Q: The target is archaeal RNase P component 2: MKKIKRHRYIYFEVSYVEDSLFCTHPELIQTIQKQTYKLYSKSTKELGLWVIYFDGTIGILKCYHKEKENVIKLLQSLTKIGIKTVIITTYKTSGTIQGISKKKLNYTH

The starting nanobody, numbered sequentially along its chain, is: QLQLVESGGGLVQAGGSMRLSCAASRNSSIVSMGWHRQAPGKQRELVAKIADDRTLYADSVKGRFTISRDNTKNTVYLQMNSLKVEDTAVYYCAARDEDTLGKYWGQGTQVTVSS

A model of the two together, with the target as the first chain:
């Protein structure tokens, strides 16, 4: 019987030096792909890593359950996205996207 | 649940220094702390943020302001040097809680820089 691959959803925030200079969704993806290879010699596909939502500041991604700590470490290691200096803060993980409350997203501002 | 208490604001001459403090009512589950400011007629803007040992500063304050965090007291500080009239604002402490994903704000402290 084949092993069932479970996922975790990670809520994260990107903080910038300038409030008006946000990175794009493609810039974030490219940066994550490069950092995944740099840290782990793996593709994002091997971590089950997908950026589900990103509006320039708030994001949600998923990954395989067992890769959770590796992906958190990866996100926190990012100091730049493109030319933009950033800090990425990660929050509680969830097994479903509904586990990330709309009420909590409303508090981000 | 989480309360932030700011102190240290007031009146200071241009070129002077001031230190703001912000204490959190509990010292667990806070992933980041920081300072924002709002001048009259302007939007609130980030001044400085600290998460673990990582710091981020607005360009307008780099080299003049230093954010730090006391590991034993869950308190964040903002050391403000070489103050300018443009730094006049209400300064707000902010914190992010790991458990609630909520952003918490203090009530603000007025900083007034006179020429």
């Amino acid at each position: 019987m084949k092993k069932i691959k479970r996922h975790r959803y990670i809520y994260f925030e990107v903080s910038y030096v300038e409030d008006s200079l946000f990175c794009t969704h493609p810039e974030l993806i490219q940066t994550i792909q490069k950092q995944t290879y740099k840290l782990y010699s793996k593709s994002t596909k091997e971590l089950g890593l997908w950026v589900i939502y990103f509006d320039g500041t708030i994001g949600i991604l998923k990954c395989y359950h067992k890769e959770k700590e590796n992906v958190i470490k990866l996100l926190q290691s990012l100091t730049k996205i493109g030319i933009k200096t950033v800090i990425i803060t990660t929050y509680k993980t969830s097994g479903t996207i509904q586990g990330i409350s709309k009420k909590k997203l409303n508090y981000t501002h | 649940q989480l309360q932030l208490v700011e102190s240290g604001g007031g009146l200071v001459q241009a070129g002077g220094s001031m230190r703001l403090s912000c204490a959190a009512s509990r010292n667990s589950s806070i992933v980041s702390m920081g300072w924002h400011r709002q001048a009259p007629g302007k939007q609130r803007e980030l001044v400085a943020k600290i998460a673990d040992d990582r710091t981020l500063y607005a360009d307008s304050v780099k080299g003049r302001f230093t954010i730090s965090r006391d590991n034993t007291k869950n308190t964040v500080y903002l050391q403000m040097n070489s103050l300018k009239v443009e730094d006049t604002a209400v300064y707000y402490c902010a914190a992010r809680d790991e458990d609630t994903l909520g952003k918490y704000w203090g009530q603000g402290t007025q900083v007034t820089v006179s020429s």

A: None of these binders has been made or tested, so all structures and binding outcomes are predictions.

Q: What happens to binding in the T100L+K103R variant?

A: It likely goes up, making this the current lead. In the binder's CDR3, Thr100 has no lasting contact, whereas Leu100 rests against the target's Ile58 and Tyr91. Neither lysine nor arginine at binder position 103 engages the target steadily. The new hydrophobic contact may explain the gain, but neither change is tried alone.

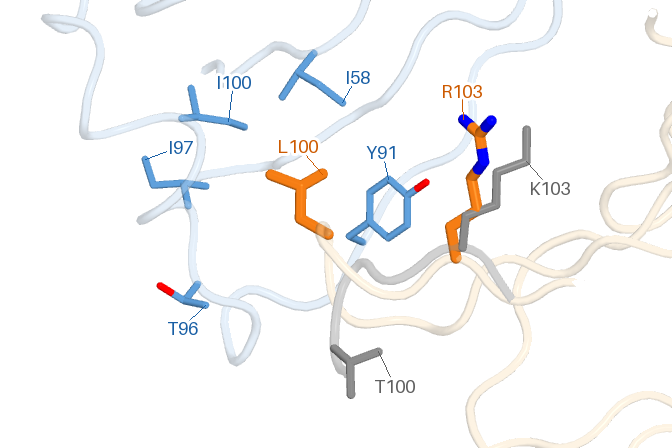
T100L+K103R near target Ile58 and Tyr91, with the old binder overlaid on the new pose, old side chains gray, new ones orange and target residues blue. Throughout, dashed lines are the polar contacts of just the one model drawn; the description keeps to bonds found in a majority of the models.

Q: What would you expect T55I+E98I to do to binding strength, if anything?

A: Probably weaken it greatly. In the lead, binder Thr55 in CDR2 only grazes target Ile87, while Glu98 in CDR3 forms a salt bridge with target Lys92. Isoleucine cannot keep that charge pairing, but the variant cannot be placed reliably on the target, so the cause is uncertain.

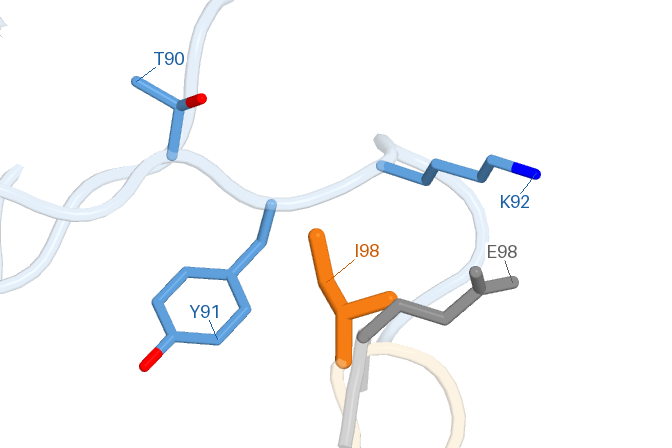
E98I beside target Tyr91 and Lys92, with the variant overlaid on the earlier pose.

Q: How should V31P rank against the current lead?

A: Above it in predicted binding, so proline is kept. Both valine and proline at this CDR1 position lie against target Tyr91. Binder Ser32 gains a hydrogen bond to that tyrosine and binder Arg96 settles against target Glu13, though binder Arg54 leaves target Ile87. Proline restricts the backbone and may hold the loop in a helpful shape.

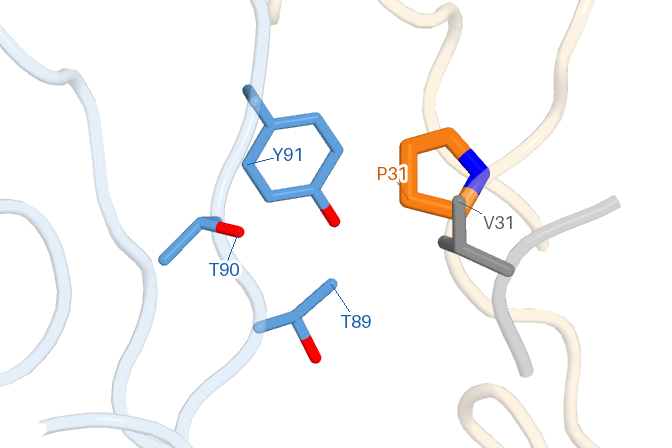
V31P beside target Thr89, Thr90 and Tyr91.

Q: Does P31I+L100T hurt binding?

A: Yes, it is predicted to hurt badly. Binder Ile31 still meets target Tyr91, but the hydrogen bond from neighboring Ser32 disappears. Binder Thr100 gives up leucine's contacts with target Tyr11, Ile58 and Tyr91, merely brushing Lys104. Other CDR3 residues pick up contacts, evidently without compensating. This pair alone cannot show which change costs more.

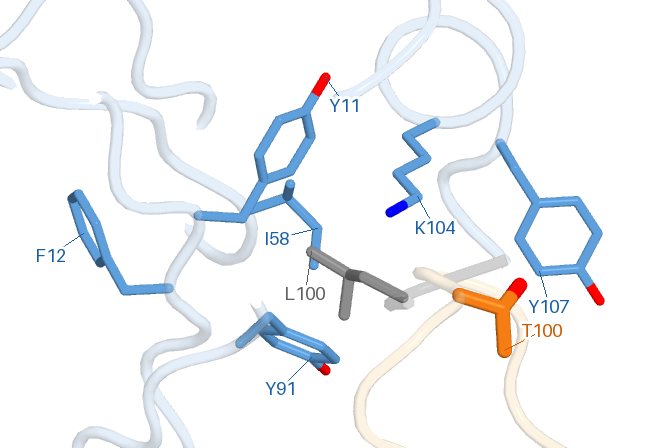
L100T among target Tyr11, Ile58, Tyr91 and Lys104.

Q: What happens to binding with L56V?

A: It likely falls sharply. Leu56 in the binder's CDR2 spans the target's Ser15, Tyr16, Val17, Thr85 and Ile87. Valine reaches only Ile87, and the binder shifts position. Both side chains are hydrophobic, so this patch seems to need leucine's reach and shape.

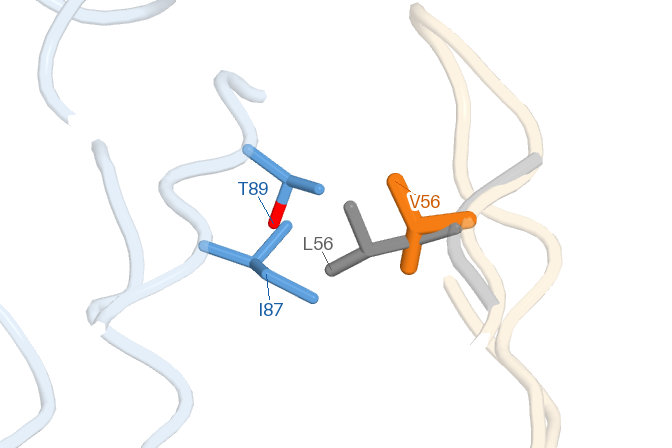
L56V near target Ile87 and Thr89, with the old binder overlaid on the new pose.

Q: What would you expect from A51H+L100M?

A: Probably much weaker binding. In the lead, binder Ala51 in CDR2 skims target Ile87 and Thr89, while binder Leu100 contacts target Tyr11, Ile58 and Tyr91. Histidine adds bulk, and methionine is hydrophobic but more flexible than leucine. No dependable bound arrangement emerges to show what either does.

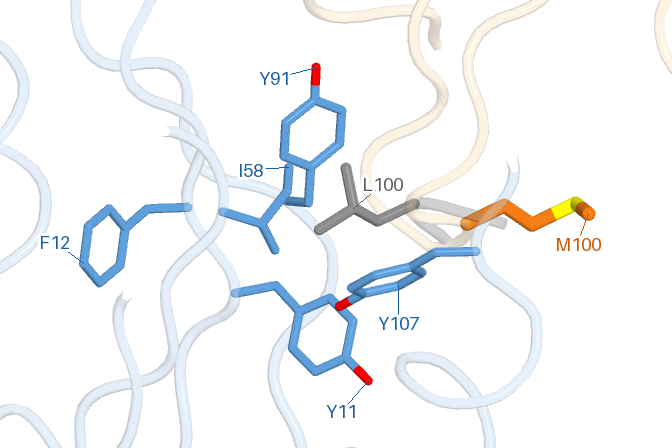
L100M near target Tyr11, Ile58 and Tyr91, with the variant overlaid on the earlier pose.

Q: Where does A51H alone rank against the current lead?

A: Far below it in predicted binding, again without a trustworthy placement. Histidine is therefore enough to do the damage without the methionine. Its polar ring may fit poorly where alanine's methyl group approaches the target strand carrying Ile87 and Thr89.

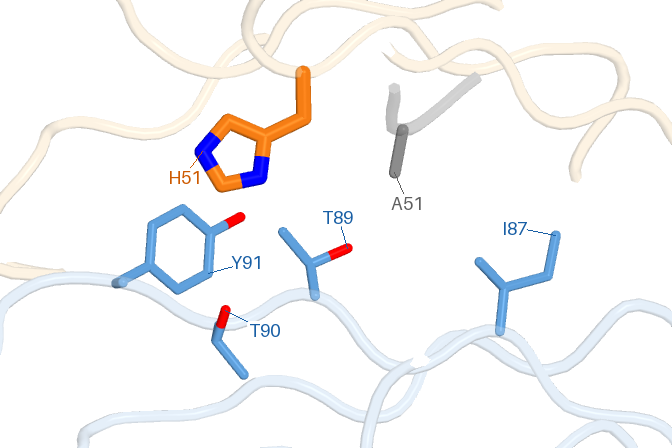
A51H beside target Ile87 and Thr89.

Q: Does E98D+L100T hurt binding?

A: No, it is predicted to help, and this becomes the current lead. Binder Glu98 has a backbone hydrogen bond with target Lys92. The shorter Asp98 nestles against target Tyr91 and Lys92, hydrogen-bonds to the latter's backbone, and uses its own backbone to bond with target Lys103.

Binder Thr100 loses leucine's hydrophobic contacts and Ser32 loses its hydrogen bond, but binder Leu101 now covers target Tyr11 and Tyr91. CDR3 seems to find another fit, in which Leu100 is dispensable.

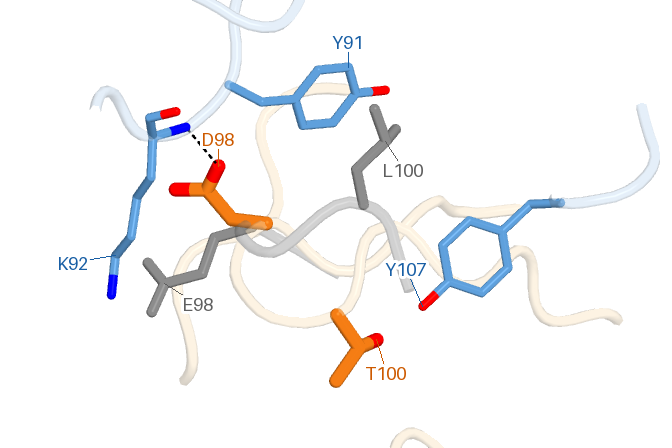
E98D+L100T near target Tyr91, Lys92 and Tyr107, with the old binder overlaid on the new pose.

Q: What happens to binding in the P31Q+T55L variant?

A: It likely drops a long way. Binder Gln31 meets target Tyr91 as proline does, and binder Leu55, like threonine, hardly reaches target Ile87. The contacts do not explain the loss, though giving up proline's rigidity is one possibility.

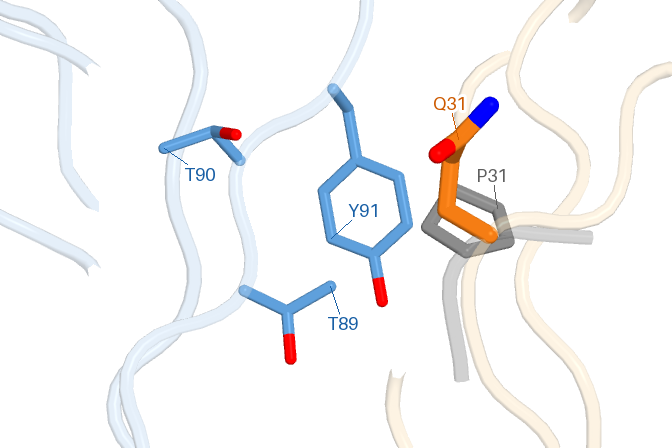
P31Q beside target Thr89, Thr90 and Tyr91.

Q: What would you expect S32P+D98V to do to binding?

A: Probably weaken it severely. Binder Pro32 presses more closely than serine on target Thr89 and Tyr91, but neighboring Pro31 loses that tyrosine. Binder Val98 keeps target Tyr91 while losing aspartate's hydrogen bonds to target Lys92 and Lys103. A distorted CDR1, lost polar contacts in CDR3, or both could be responsible.

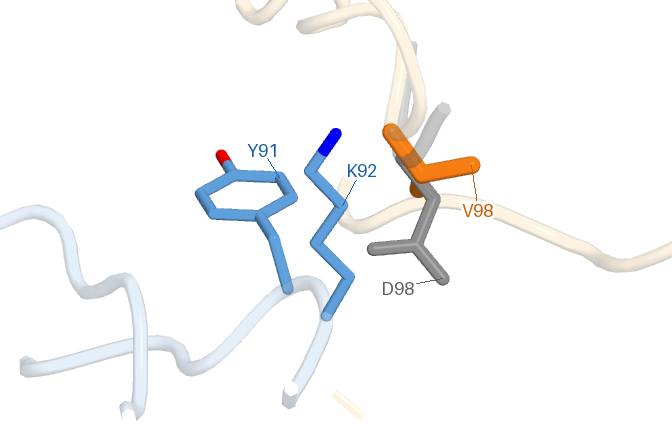
D98V beside target Tyr91 and Lys92.

Q: How should P31I+R103Y rank against the current lead?

A: Far below it, by prediction. Binder Ile31 retains contact with target Tyr91, and binder position 103 trades faint contact with target Thr108 and His109 for faint contact with Glu13. Binder Asp99 loses a salt bridge to target Lys92, and binder Leu101 leaves target Lys103. Replacing Pro31 again accompanies a loss, although the tyrosine could contribute.

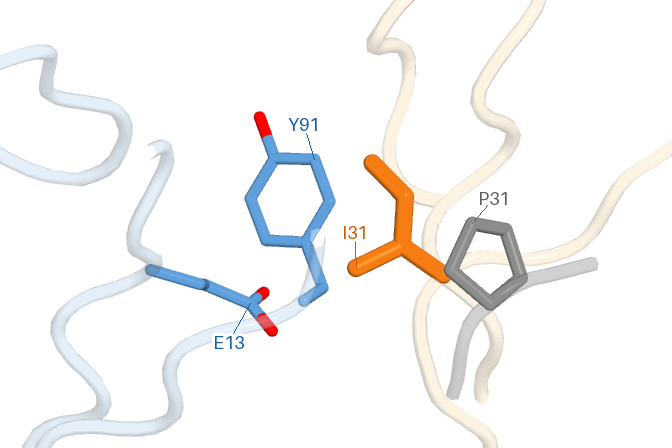
P31I with target Glu13 and Tyr91, the old binder overlaid on the new pose.

Q: Does S32A+Y57T hurt binding?

A: No, modelled binding improves, and both changes join the lead. Binder Ala32 sits against target Thr89, which serine only brushes, so a small nonpolar group may suit this spot. In CDR2, Thr57 grazes target Val17 just as tyrosine does. Binder Arg54 gains a hydrogen bond to the backbone of target Gln76, and framework Asp59 meets target Val17. Either change could drive the improvement.

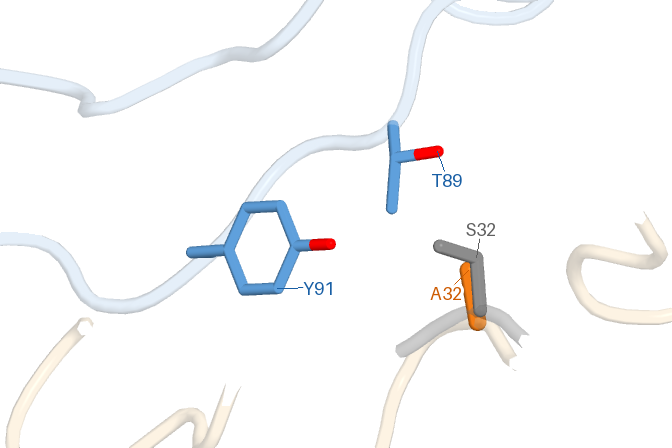
S32A beside target Thr89 and Tyr91.

Q: What happens to binding with L56N?

A: It likely declines steeply. Binder Asn56 keeps target Val17 and Ile87 but loses Ser15, Tyr16 and Thr85. Binder Lys49 and Ala51 gain contacts nearby without rescuing it. Asparagine is near leucine in size but polar, so together with the valine result, this suggests that both shape and hydrophobicity matter.

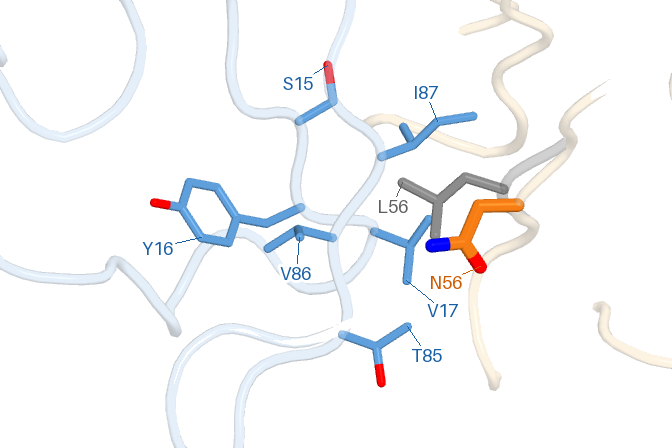
L56N among target Ser15, Tyr16, Val17, Thr85 and Ile87.

Q: What would you expect P31T+G102A to do to binding?

A: Probably weaken it. Binder Thr31 contacts target Thr89 instead of Tyr91. In CDR3, Ala102 reaches target Tyr107 where glycine has no steady partner, but binder Asp98 loses its hydrogen bond to the backbone of target Lys92. Both changes alter backbone freedom, so either might unsettle its loop.

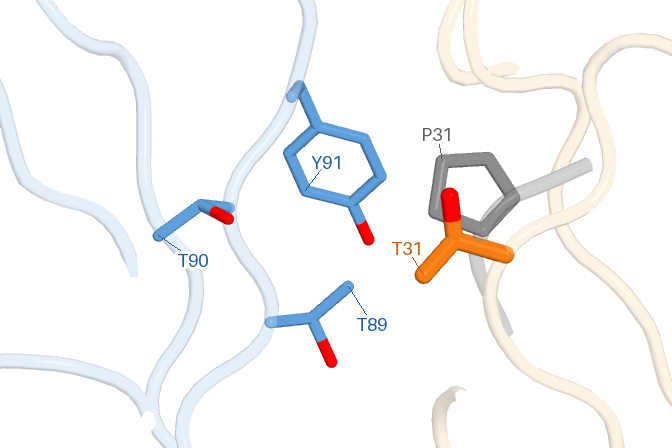
P31T beside target Thr89, Thr90 and Tyr91.

Q: Where does A51M+D52Q rank against the current lead?

A: Its expected binding is far lower. Binder Met51 makes fuller contact than alanine with target Ile87 and Thr89, while binder Gln52, like aspartate, only skims target Gln76. Those contacts offer no clear explanation. The result fits the idea that position 51 needs to stay small, but removing Asp52's charge may also matter.

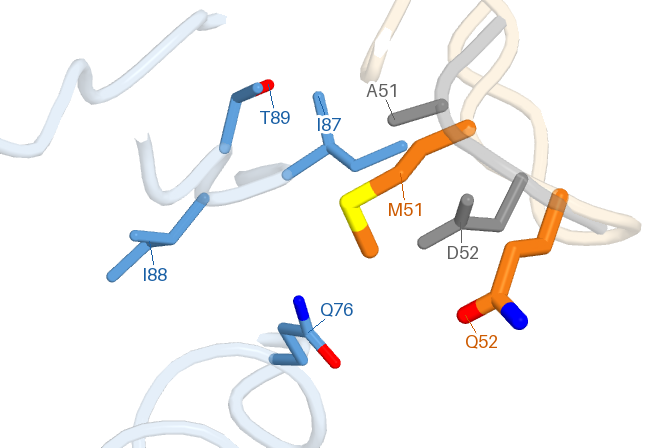
A51M+D52Q near target Gln76, Ile87 and Thr89.

Q: Does T100R hurt binding?

A: Yes, it is predicted to. Binder Thr100 lightly touches target Lys103 and Lys104, and arginine makes similarly glancing contact with target Lys103, Asn106 and Tyr107. Binder Arg96 draws against target Glu13, but binder Asp98 loses target Tyr91. Another positive charge may be unwelcome beside those lysines.

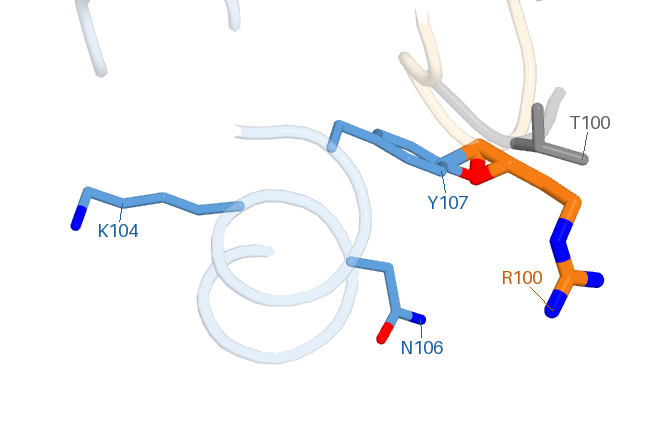
T100R near target Lys104, Asn106 and Tyr107.

Q: What happens to binding in the R54D+L56V variant?

A: It likely falls heavily, and no reliable complex emerges. In the lead, Arg54 in CDR2 lies along target Gln76 and Ile87 and hydrogen-bonds to the backbones of Gln76 and Ile88. Aspartate lacks both that reach and those hydrogen-bond donors. However, L56V is already very damaging alone in an earlier lead, so the cost of R54D is unknown.

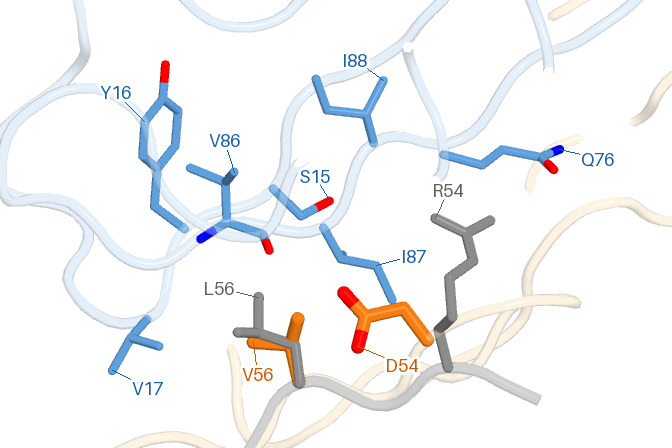
R54D+L56V near target Val17, Gln76, Ile87 and Ile88, with the variant overlaid on the earlier pose.

Q: What would you expect D98I+G102R to do to binding, if anything?

A: Probably nothing much, so the lead stays. Binder Ile98 keeps contact with target Tyr91 and bonds backbone to backbone with target Lys92. Binder Arg102 adds contact with target Tyr107, while binder Arg54 loses its hydrogen bond to target Gln76. Gains and losses may cancel, and aspartate is evidently replaceable in this pairing.

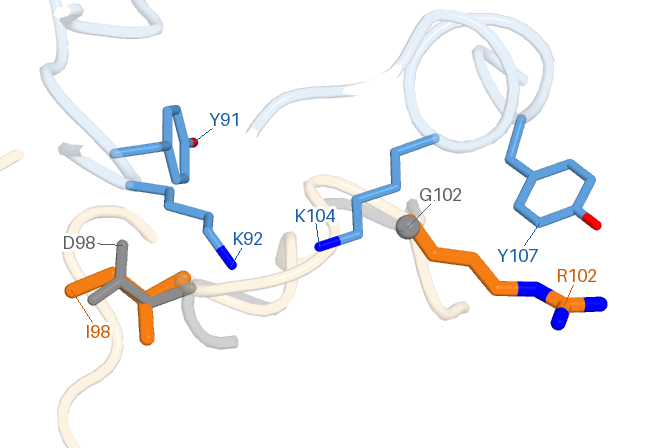
D98I+G102R near target Tyr91, Lys92, Lys104 and Tyr107.

Q: Which design is best overall?

A: The one carrying V31P+S32A+Y57T+E98D+K103R, with position 100 back to threonine. It has a confidently modelled interface and is predicted to bind far better than the start.

Its sequence is: QLQLVESGGGLVQAGGSMRLSCAASRNSSIPAMGWHRQAPGKQRELVAKIADDRTLTADSVKGRFTISRDNTKNTVYLQMNSLKVEDTAVYYCAARDDDTLGRYWGQGTQVTVSS

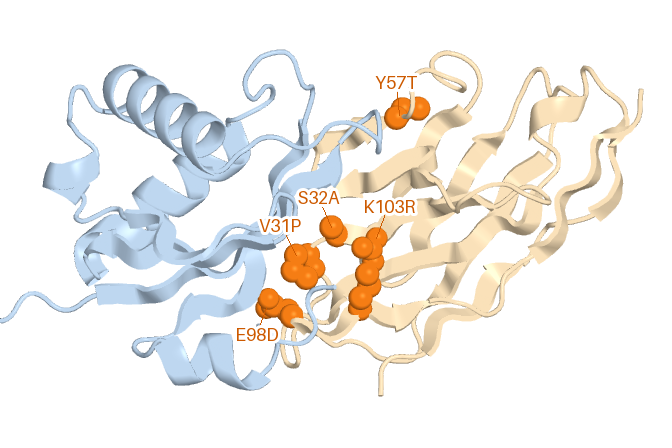
The whole final complex, with the target pale blue, the binder pale orange and side chains that differ from the start as orange spheres.

Q: What does this target want from a binder?

A: In CDR2, the predictions most clearly favor leucine at 56, spanning the target patch around Val17 and Ile87. Beside it, the best design keeps long, positively charged hydrogen-bond donors: Arg54 for the target backbone at Gln76 and Ile88, and Lys49 for target Glu13 and Ser15. In CDR1, the predictions favor rigid Pro31 against target Tyr91 and, less certainly, small Ala32 against target Thr89.

In CDR3, Arg96 and Arg103 form salt bridges with target Glu13, while hydrophobic Leu101 covers target Tyr11 and Tyr91. Binder Asp98 and Asp99 hydrogen-bond with target Lys92, though position 98 can accept isoleucine alongside Arg102. Binder Lys49, Arg96, Asp99 and Leu101 are never varied, so their importance rests on contacts alone.

The predictions disfavor a shorter or polar residue at binder position 56, bulk at 51 and arginine at 100. Replacing Pro31 or putting proline at 32 also looks risky, although that evidence comes from paired changes.